The target is an RNA-binding S4 domain-containing protein from Mesotoga, and the sequence shown may be only one domain of it. S4 domains are small folds that commonly bind structured RNA. Target sequence: MRLDKFLKVNGIIKRRVIAKEAIDKGYVERNNVPAKPSSELKPGDVVSVSFSNRTLVVRVTEEFLSEVIRETRE

The site mixes strands and loops. Val46, Val57 and Ile69 offer greasy surface, Arg59 and Arg70 carry positive charge, Glu29 and Glu74 carry negative charge, and Asn31 and Asn32 present polar groups on a loop.

The binder is a nanobody, numbered here straight along its chain rather than by an antibody scheme. Three loops, CDR1 to CDR3, do most of the touching. Starting design: QVQLQESGGGLVQAGGSLRLSCAASGTISRNTMTGWYRQAPGKQREWVAGIFGDGVATYADFVKGRFTISRDNAKNTVFLQMNSLKPEDTAVYYCNRRIPGRGGTDEPWGKGTQVTVSS

Modelled complex:
């Protein structure tokens, strides 16, 4: 599943356009490195998303759902 | 400055085991993720496994129970136990440590540790 679709389908980022922009700007990381727009997610991948004052870290399940494993604040 | 040192690589026969270490000289917060990556000749670096400072671990799909990531709280060291090794696991293995979501790539990759699995 593409990273931007995953973020939208799981309700992490409301719009795919905003998800793509966040990826391009380096606010989304895959497996502890900045994600690429071409990223294809696999089960077990770790996705982090930086919001204004917190970071959400999720694991990709076998069903391509998000399992929250960490939420950190500033 | 915090430097990471990879060690524990070597030559092993298929089906064998190796234990890699990622040692840091500095303090690691519970929100820091230590990740293991590998790069074979002519291929892109790929993620293998990661563990947070509080012990939460996750693995790449291809690992499927063959590798285990763990940490030593007292020494700020992260281990990668690799079992049932295959020739396709032959690569240079690197570790990095980052707080997820901090942006940028402040930390350069280390020299890595060579793992060679003979058939």
């Amino acid at each position: 599943m593409r990273l931007d679709k995953f973020l939208k389908v799981n309700g992490i980022i409301k719009r795919r356009v905003i998800a793509k922009e966040a990826i391009d700007k380096g606010y989304v990381e895959r497996n502890n490195v900045p994600a690429k727009p071409s990223s294809e997610l696999k089960p077990g991948d770790v996705v982090s998303v930086s919001f204004s004052n917190r970071t959400l870290v999720v694991r990709v399940t076998e069903e391509f759902l998000s399992e929250v494993i960490r939420e950190t604040r500033e | 400055q915090v430097q990471l040192q990879e060690s524990g690589g070597g030559l092993v026969q298929a089906g064998g085991s190796l234990r890699l270490s990622c040692a840091a000289s500095g303090t690691i917060s519970r929100n820091t993720m230590t990740g293991w990556y590998r790069q074979a000749p002519g291929k892109q670096r790929e993620w293998v496994a990661g563990i947070f400072g509080d012990g939460v671990a996750t693995y790449a799909d291809f690992v499927k129970g063959r590798f285990t990531i763990s940490r030593d709280n007292a020494k700020n060291t992260v281990f990668l136990q690799m079992n049932s090794l295959k020739p396709e696991d032959t690569a240079v293995y690197y570790c990095n440590r980052r707080i997820p979501g901090r942006g940028g790539t402040d930390e350069p990759w280390g020299k890595g540790t060579q793992v060679t699995v003979s058939s």

Every structure and outcome below is computed by a prediction model; none has been tested in the laboratory. Each design is compared with the baseline, meaning the best design so far, and replaces it only if it is predicted to bind better.

Tighter or looser binding after N31R in CDR1 with R98P and P100V in CDR3?

Looser, by a wide margin in the prediction. In the baseline, binder Asn31 hydrogen-bonds to target Arg70, Arg98 forms a salt bridge with Glu29 and packs against Asn32, and Pro100 rests on Val57. The model finds no reliable placement for the new side chains. Proline cannot supply Arg98's positive charge, which may be part of the problem, but three swaps together can't be separated. The baseline stays.

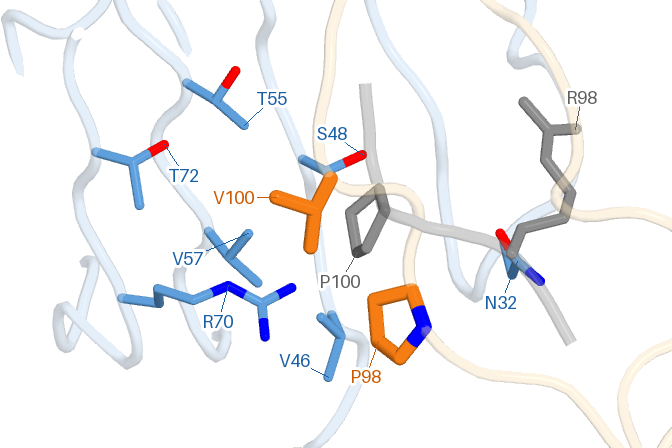
Close-up of R98P and P100V, with old side chains gray, new ones orange and target residues, including Asn32, Val46 and Val57, blue. These views use one predicted model apiece and draw its polar contacts as dashes; some don't hold up in repeat predictions, and the text doesn't count them.

Determine whether binding rises after R98I, a single swap in CDR3.

No, it is predicted to fall, and by a lot. Arg98 pairs with Glu29 and lies against Asn32. Isoleucine is uncharged, so it cannot keep the salt bridge, and that is the likely cost. The variant's own pose is too uncertain to read. The baseline is unchanged.

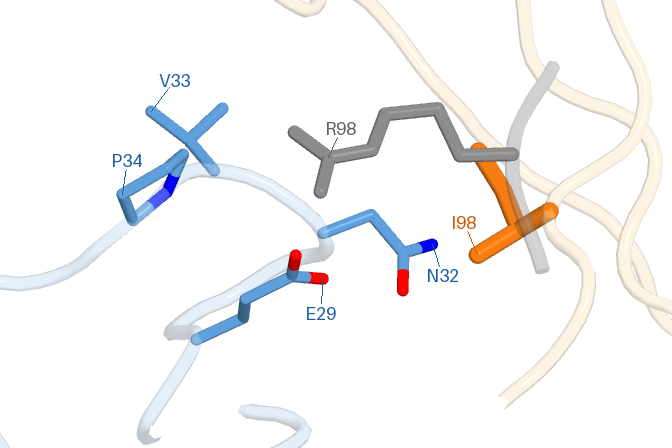
Close-up of R98I near target residues Glu29, Asn32, Val33 and Pro34.

Would a design with N31R in CDR1 and N96F and R98G in CDR3 outcompete the baseline for the target?

No, plausibly it would lose. Before the swaps, Asn31 hydrogen-bonds to Arg70, Asn96 hydrogen-bonds to Asn32, and Arg98 holds Glu29. No dependable new contacts emerge. Arginine at position 31 would bring positive charge toward the target's own Arg70, a plausible source of repulsion, though the three effects remain tangled. None of the swaps is kept.

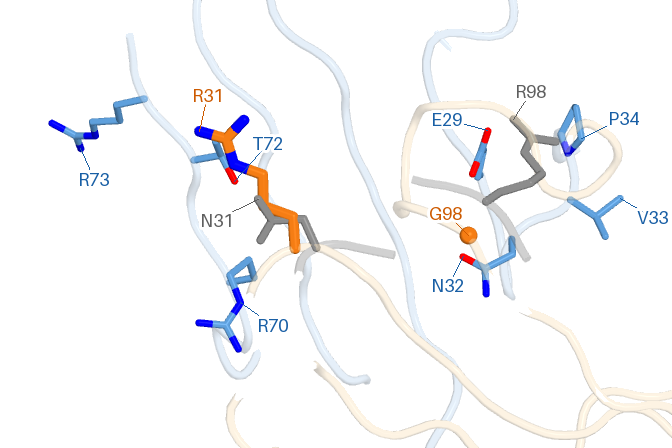
Close-up of N31R and R98G, with target residues including Glu29, Asn32 and Arg70.

What does R97Y, in CDR3, do to binding?

It weakens binding, according to the model. Arg97 has only a loose brush with Asn32 in the baseline, so little is visibly at stake, and the tyrosine version has no trustworthy pose. The contacts don't explain this loss. Arg97 stays.

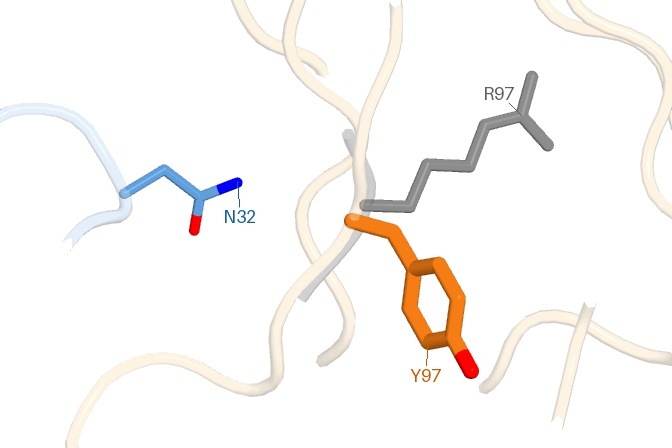
Close-up of R97Y beside target residue Asn32.

Please excuse the basic question, but what does G101K, in CDR3, do to affinity for the target?

Reduces it, by prediction. Gly101 uses its backbone to hydrogen-bond with Glu29 and Ser50. Lysine keeps neither bond and only grazes Glu29, Ser50, Thr55 and Glu74, while Trp47 in the framework loses its packing on Asp45. Glycine has no side chain, so lysine's bulk probably disturbs the close backbone approach, even with acidic residues nearby. Gly101 remains in the baseline.

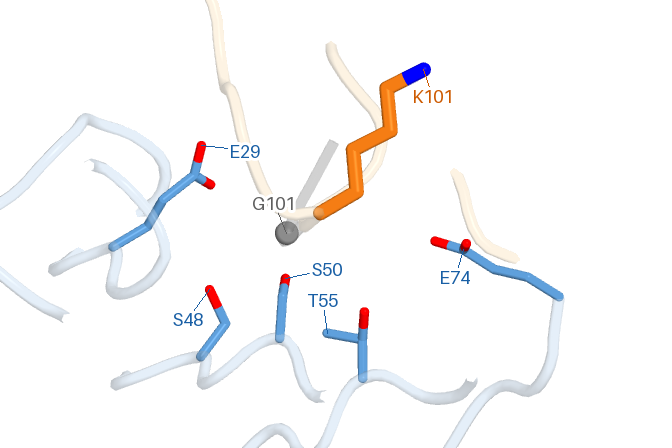
Close-up of G101K, with target residues Glu29, Ser48, Ser50, Thr55 and Glu74.

Rate F52P and Y59W in CDR2, combined with P100G in CDR3, as positive, negative, or null for affinity.

Negative, most likely, and strongly so. Phe52 packs against Val57 and Arg70, Pro100 also covers Val57, and Tyr59 sits loosely near Pro43 and Gly44. The variant yields no firm pose. Proline and glycine are both smaller than what they replace, so the cover over Val57 may shrink, but no single swap can be blamed. The baseline holds.

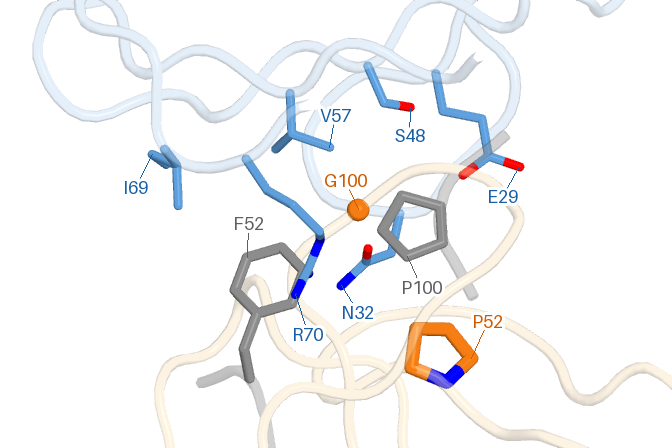
Close-up of F52P and P100G, with target residues including Val57, Ile69 and Arg70.

Tighter or looser binding after F52Y, in CDR2?

Tighter, the model predicts. Tyr52 still packs on Arg70 but gives up Phe52's contact with Val57. The whole pose shifts: Asn31 gains a hydrogen bond to Thr72, Tyr37 moves its bond from the backbone of Asn31 to that of Asn32, and Trp47 trades Gly44 for Asn32. Met33 loses its backbone bond to Asn32. Tyrosine keeps the aromatic ring and adds a polar hydroxyl, which may suit a spot beside a charged arginine. F52Y is carried forward into the new baseline.

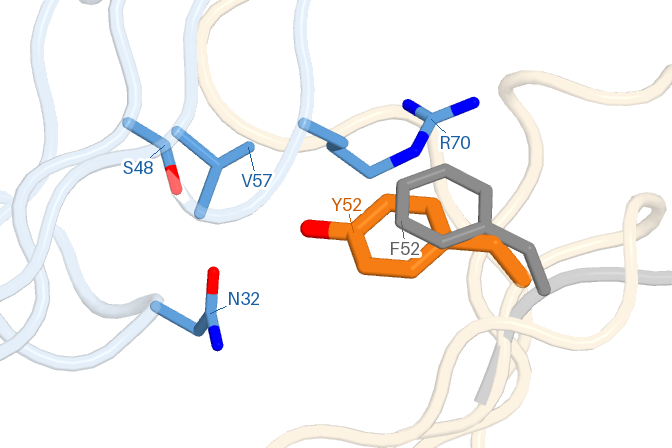
Close-up of F52Y, with the old binder laid onto the new pose and target residues Asn32, Ser48, Val57 and Arg70 drawn.

Determine whether binding rises after Y52K, at that same CDR2 position.

No, it is expected to fall, and far. Tyr52 packs on Arg70; lysine loses the ring and brings a positive charge toward a positive residue, so repulsion is a reasonable inference. The model gives no settled pose for it. Tyr52 stays.

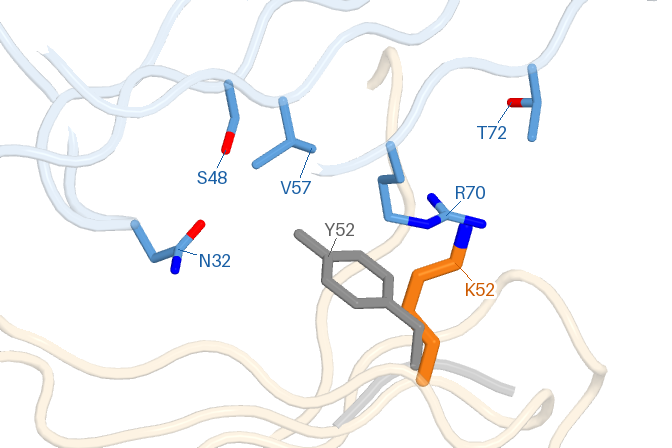
Close-up of Y52K, laid onto the earlier design's pose, with target residues including Val57, Arg70 and Thr72.

Would the M33N variant, changed in CDR1, outcompete the baseline for the target?

No, plausibly it would lose. Met33 packs on Asn32, whereas asparagine hydrogen-bonds to it, and Tyr52 picks up Val57. Against those gains, Gly101 loses its backbone bond to Glu29, and Gly103 loses a backbone bond with Gly26. The new polar contact probably doesn't repay the CDR3 losses. Met33 is retained.

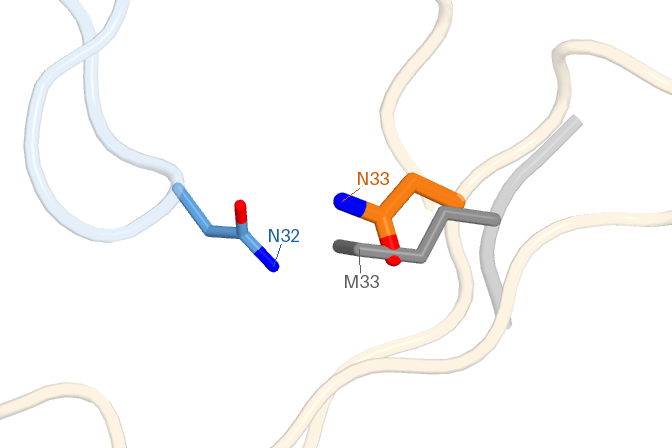
Close-up of M33N beside target residue Asn32.

What does R30S in CDR1, joined by Y52F and T58L in CDR2, do to binding?

It weakens binding, on the model's estimate. The direct contacts hardly move: residue 30 keeps its backbone bond to Arg70, residue 52 still packs on Arg70, and residue 58 still packs on Ile69. Arg30's like charge near Arg70 is gone, but Asn31 loses its hydrogen bond to that residue. That lost bond may matter, though which swap causes it is unclear. All three are dropped.

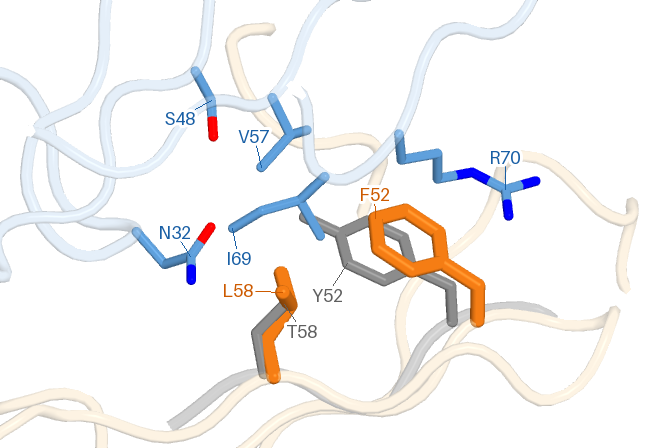
Close-up of Y52F and T58L, with target residues including Val57, Ile69 and Arg70.

Please excuse the basic question, but what does Y59S, in CDR2, do to affinity for the target?

Raises it, by prediction. Binder residue 59 hydrogen-bonds through its backbone to the target's Arg59, and it does so with either side chain. The listed contacts therefore don't account for the gain; they show only that the large tyrosine side chain isn't needed for this bond. Y59S joins F52Y in the baseline.

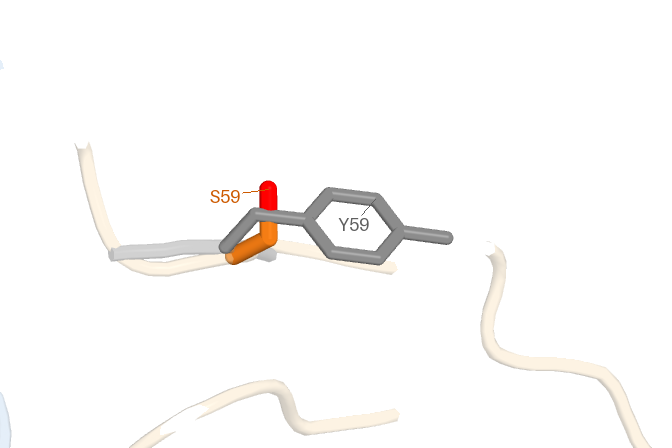
Close-up of Y59S, where no target residue is close enough to be drawn.

Rate N31Y in CDR1 with R98Y and R102Y in CDR3 as positive, negative, or null for affinity.

Negative, most likely, with a large predicted drop. Asn31 now hydrogen-bonds to Arg70, Thr72 and Glu74; Arg98 pairs with Glu29 and bonds to the backbone of Asn32; Arg102 hovers near several residues, including Glu74. The tyrosines find no convincing placement. Neutral tyrosine can't replace Arg98's charge, a likely contributor, but the swaps aren't separated. The baseline keeps all three original residues.

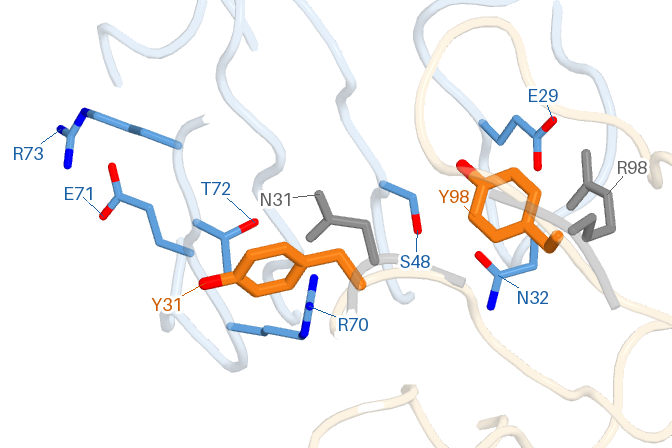
Close-up of N31Y and R98Y, laid onto the earlier design's pose, with target residues including Glu29, Asn32 and Arg70.

Tighter or looser binding after Y52R, in CDR2?

Looser, by a large predicted margin. Tyr52 packs on both Val57 and Arg70 in the current baseline. Arginine, like lysine before it, sets positive charge near Arg70, and repulsion again seems likely. No secure pose appears. Tyr52 stays.

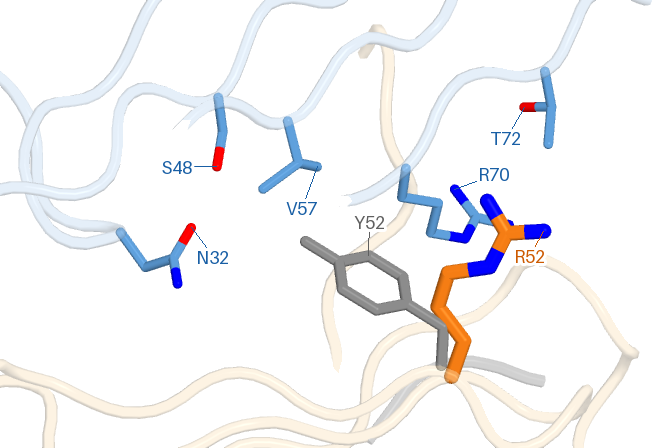
Close-up of Y52R, laid onto the earlier design's pose, with target residues including Val57, Arg70 and Thr72.

Determine whether binding rises after V56T, in CDR2.

No, it stays flat in the prediction. Valine and threonine both pack on Arg70. They are close in size, so the contact probably tolerates either. With no gain, Val56 remains in the baseline.

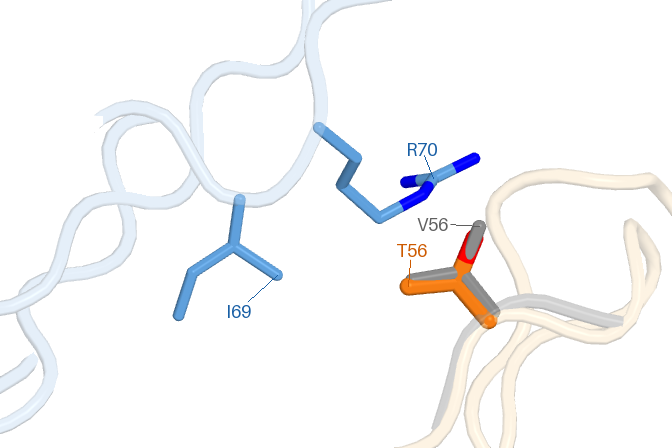
Close-up of V56T beside target residues Ile69 and Arg70.

Would the I99H variant, changed in CDR3, outcompete the baseline for the target?

No, plausibly it would lose. Ile99 only skims Ser50, and histidine has no lasting contact at all. The visible changes are next door: Arg98 gains packing on Asn32, but Pro100 loses both its packing on Asn32 and its backbone bond to Ser50, and Gly101 loses its backbone bond to Glu29. Those losses in the neighbors likely outweigh the gain. Ile99 stays.

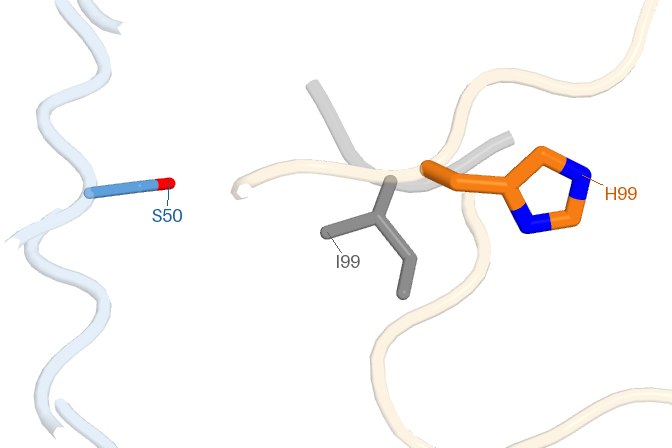
Close-up of I99H near target residue Ser50.

What does R30S in CDR1, alongside T58V in CDR2 and E107D in CDR3, do to binding?

It strengthens binding, the model predicts. Ser30 keeps the backbone bond to Arg70 while giving up Arg30's packing on Thr72. Residue 58 moves from Ile69 to Val46, and residue 107 touches nothing steadily before or after. Thr105 gains packing on Pro34. Valine against valine is a sensible greasy match, but the credit can't be divided among the three swaps. All are carried forward.

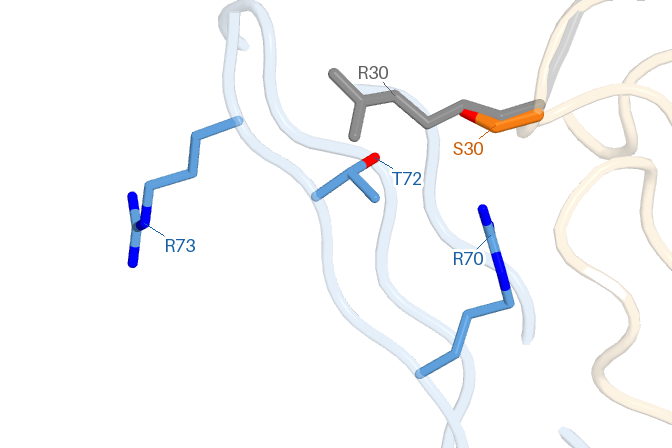
Close-up of R30S, with target residues Arg70, Thr72 and Arg73.

Please excuse the basic question, but what does G101L, in CDR3, do to affinity for the target?

Reduces it, by prediction. Leucine packs on Tyr27, Val28, Glu29, Ser48, Val49 and Ser50, far more than glycine touches. Yet Gly101's backbone bond to Glu29 disappears, Asn31 loses Thr55 and its bond to Thr72, and Tyr52 loses Val57. The added bulk probably costs more in fit than it earns in contact. Gly101 stays.

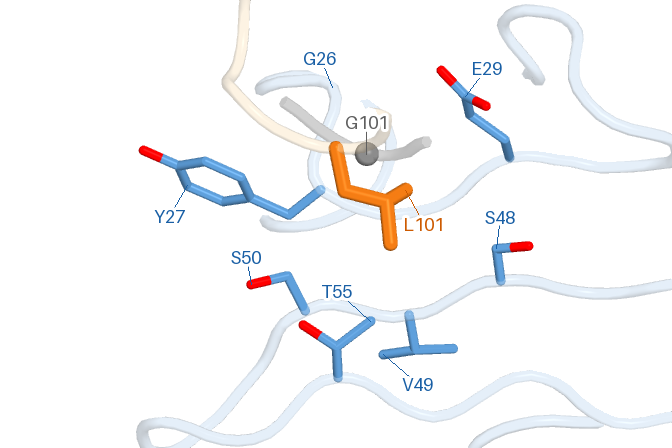
Close-up of G101L, with target residues including Tyr27, Glu29, Val49 and Ser50.

Rate N31E in CDR1 with P100Q and G101S in CDR3 as positive, negative, or null for affinity.

Negative, most likely, and heavily so. Glu31 packs on Thr72 but loses Asn31's hydrogen bonds to Arg70 and Thr72 and its packing on Thr55. Gln100 keeps the backbone bond to Ser50 and adds hydrogen bonds to Asn32 and Ser48, plus packing on Thr55. Ser101 loses the backbone bond to Glu29. Elsewhere, Tyr52 leaves Val57, Arg98 drops its bond to the backbone of Asn32, and Thr105 leaves Pro34. The new bonds probably don't cover such broad losses, and no one swap can be singled out. The baseline stands.

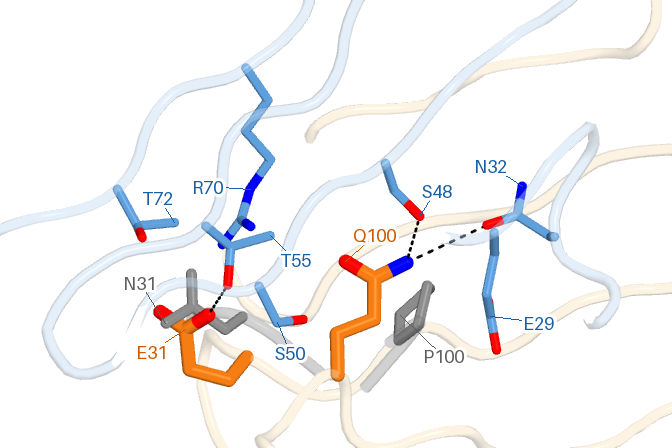
Close-up of N31E and P100Q, with target residues including Asn32, Ser48, Thr55 and Arg70.

The overall best is therefore the starting design plus F52Y, Y59S, R30S, T58V and E107D, predicted to bind far better than the start. Final design: QVQLQESGGGLVQAGGSLRLSCAASGTISSNTMTGWYRQAPGKQREWVAGIYGDGVAVSADFVKGRFTISRDNAKNTVFLQMNSLKPEDTAVYYCNRRIPGRGGTDDPWGKGTQVTVSS

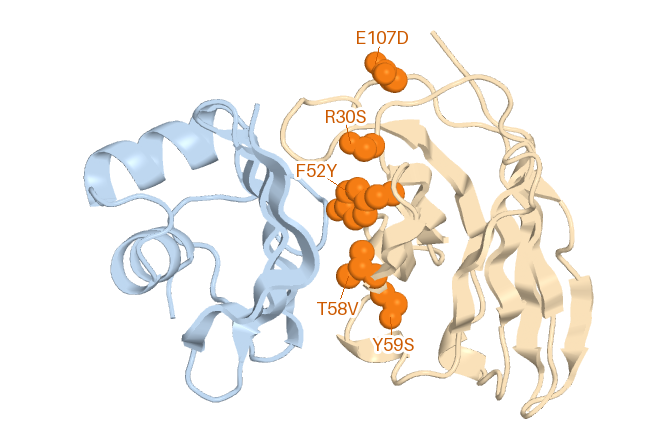
The whole final complex, with the target pale blue, the binder pale orange and the side chains that differ from the start shown as orange spheres.

What does this target want from a binder? The predictions favor a positive side chain at position 98 to pair with Glu29: isoleucine alone loses badly, and proline, glycine and tyrosine all sit in losing combinations. At position 52 they favor an aromatic ring, with tyrosine ahead of phenylalanine, over Arg70 and Val57. Lysine and arginine each fail there alone, so extra positive charge facing Arg70 is best avoided. Asp54, which is never varied, supplies the opposite charge and forms a salt bridge with Arg70.

Position 101 favors glycine, whose backbone reaches Glu29; lysine and leucine each lose alone, and serine loses in company. Asn31 and Pro100 also look worth keeping, though their replacements are only ever tried in combinations. Met33 is favored over asparagine against Asn32, and Ile99 over histidine.

In CDR2, position 59 favors small serine over tyrosine, while position 56 accepts valine or threonine against Arg70. Valine at position 58 suits Val46, but its benefit is tied to R30S and E107D. Above all, new contacts are not enough: the predictions disfavor swaps that gain touches locally while breaking the bonds to Glu29, Arg70 and Thr72.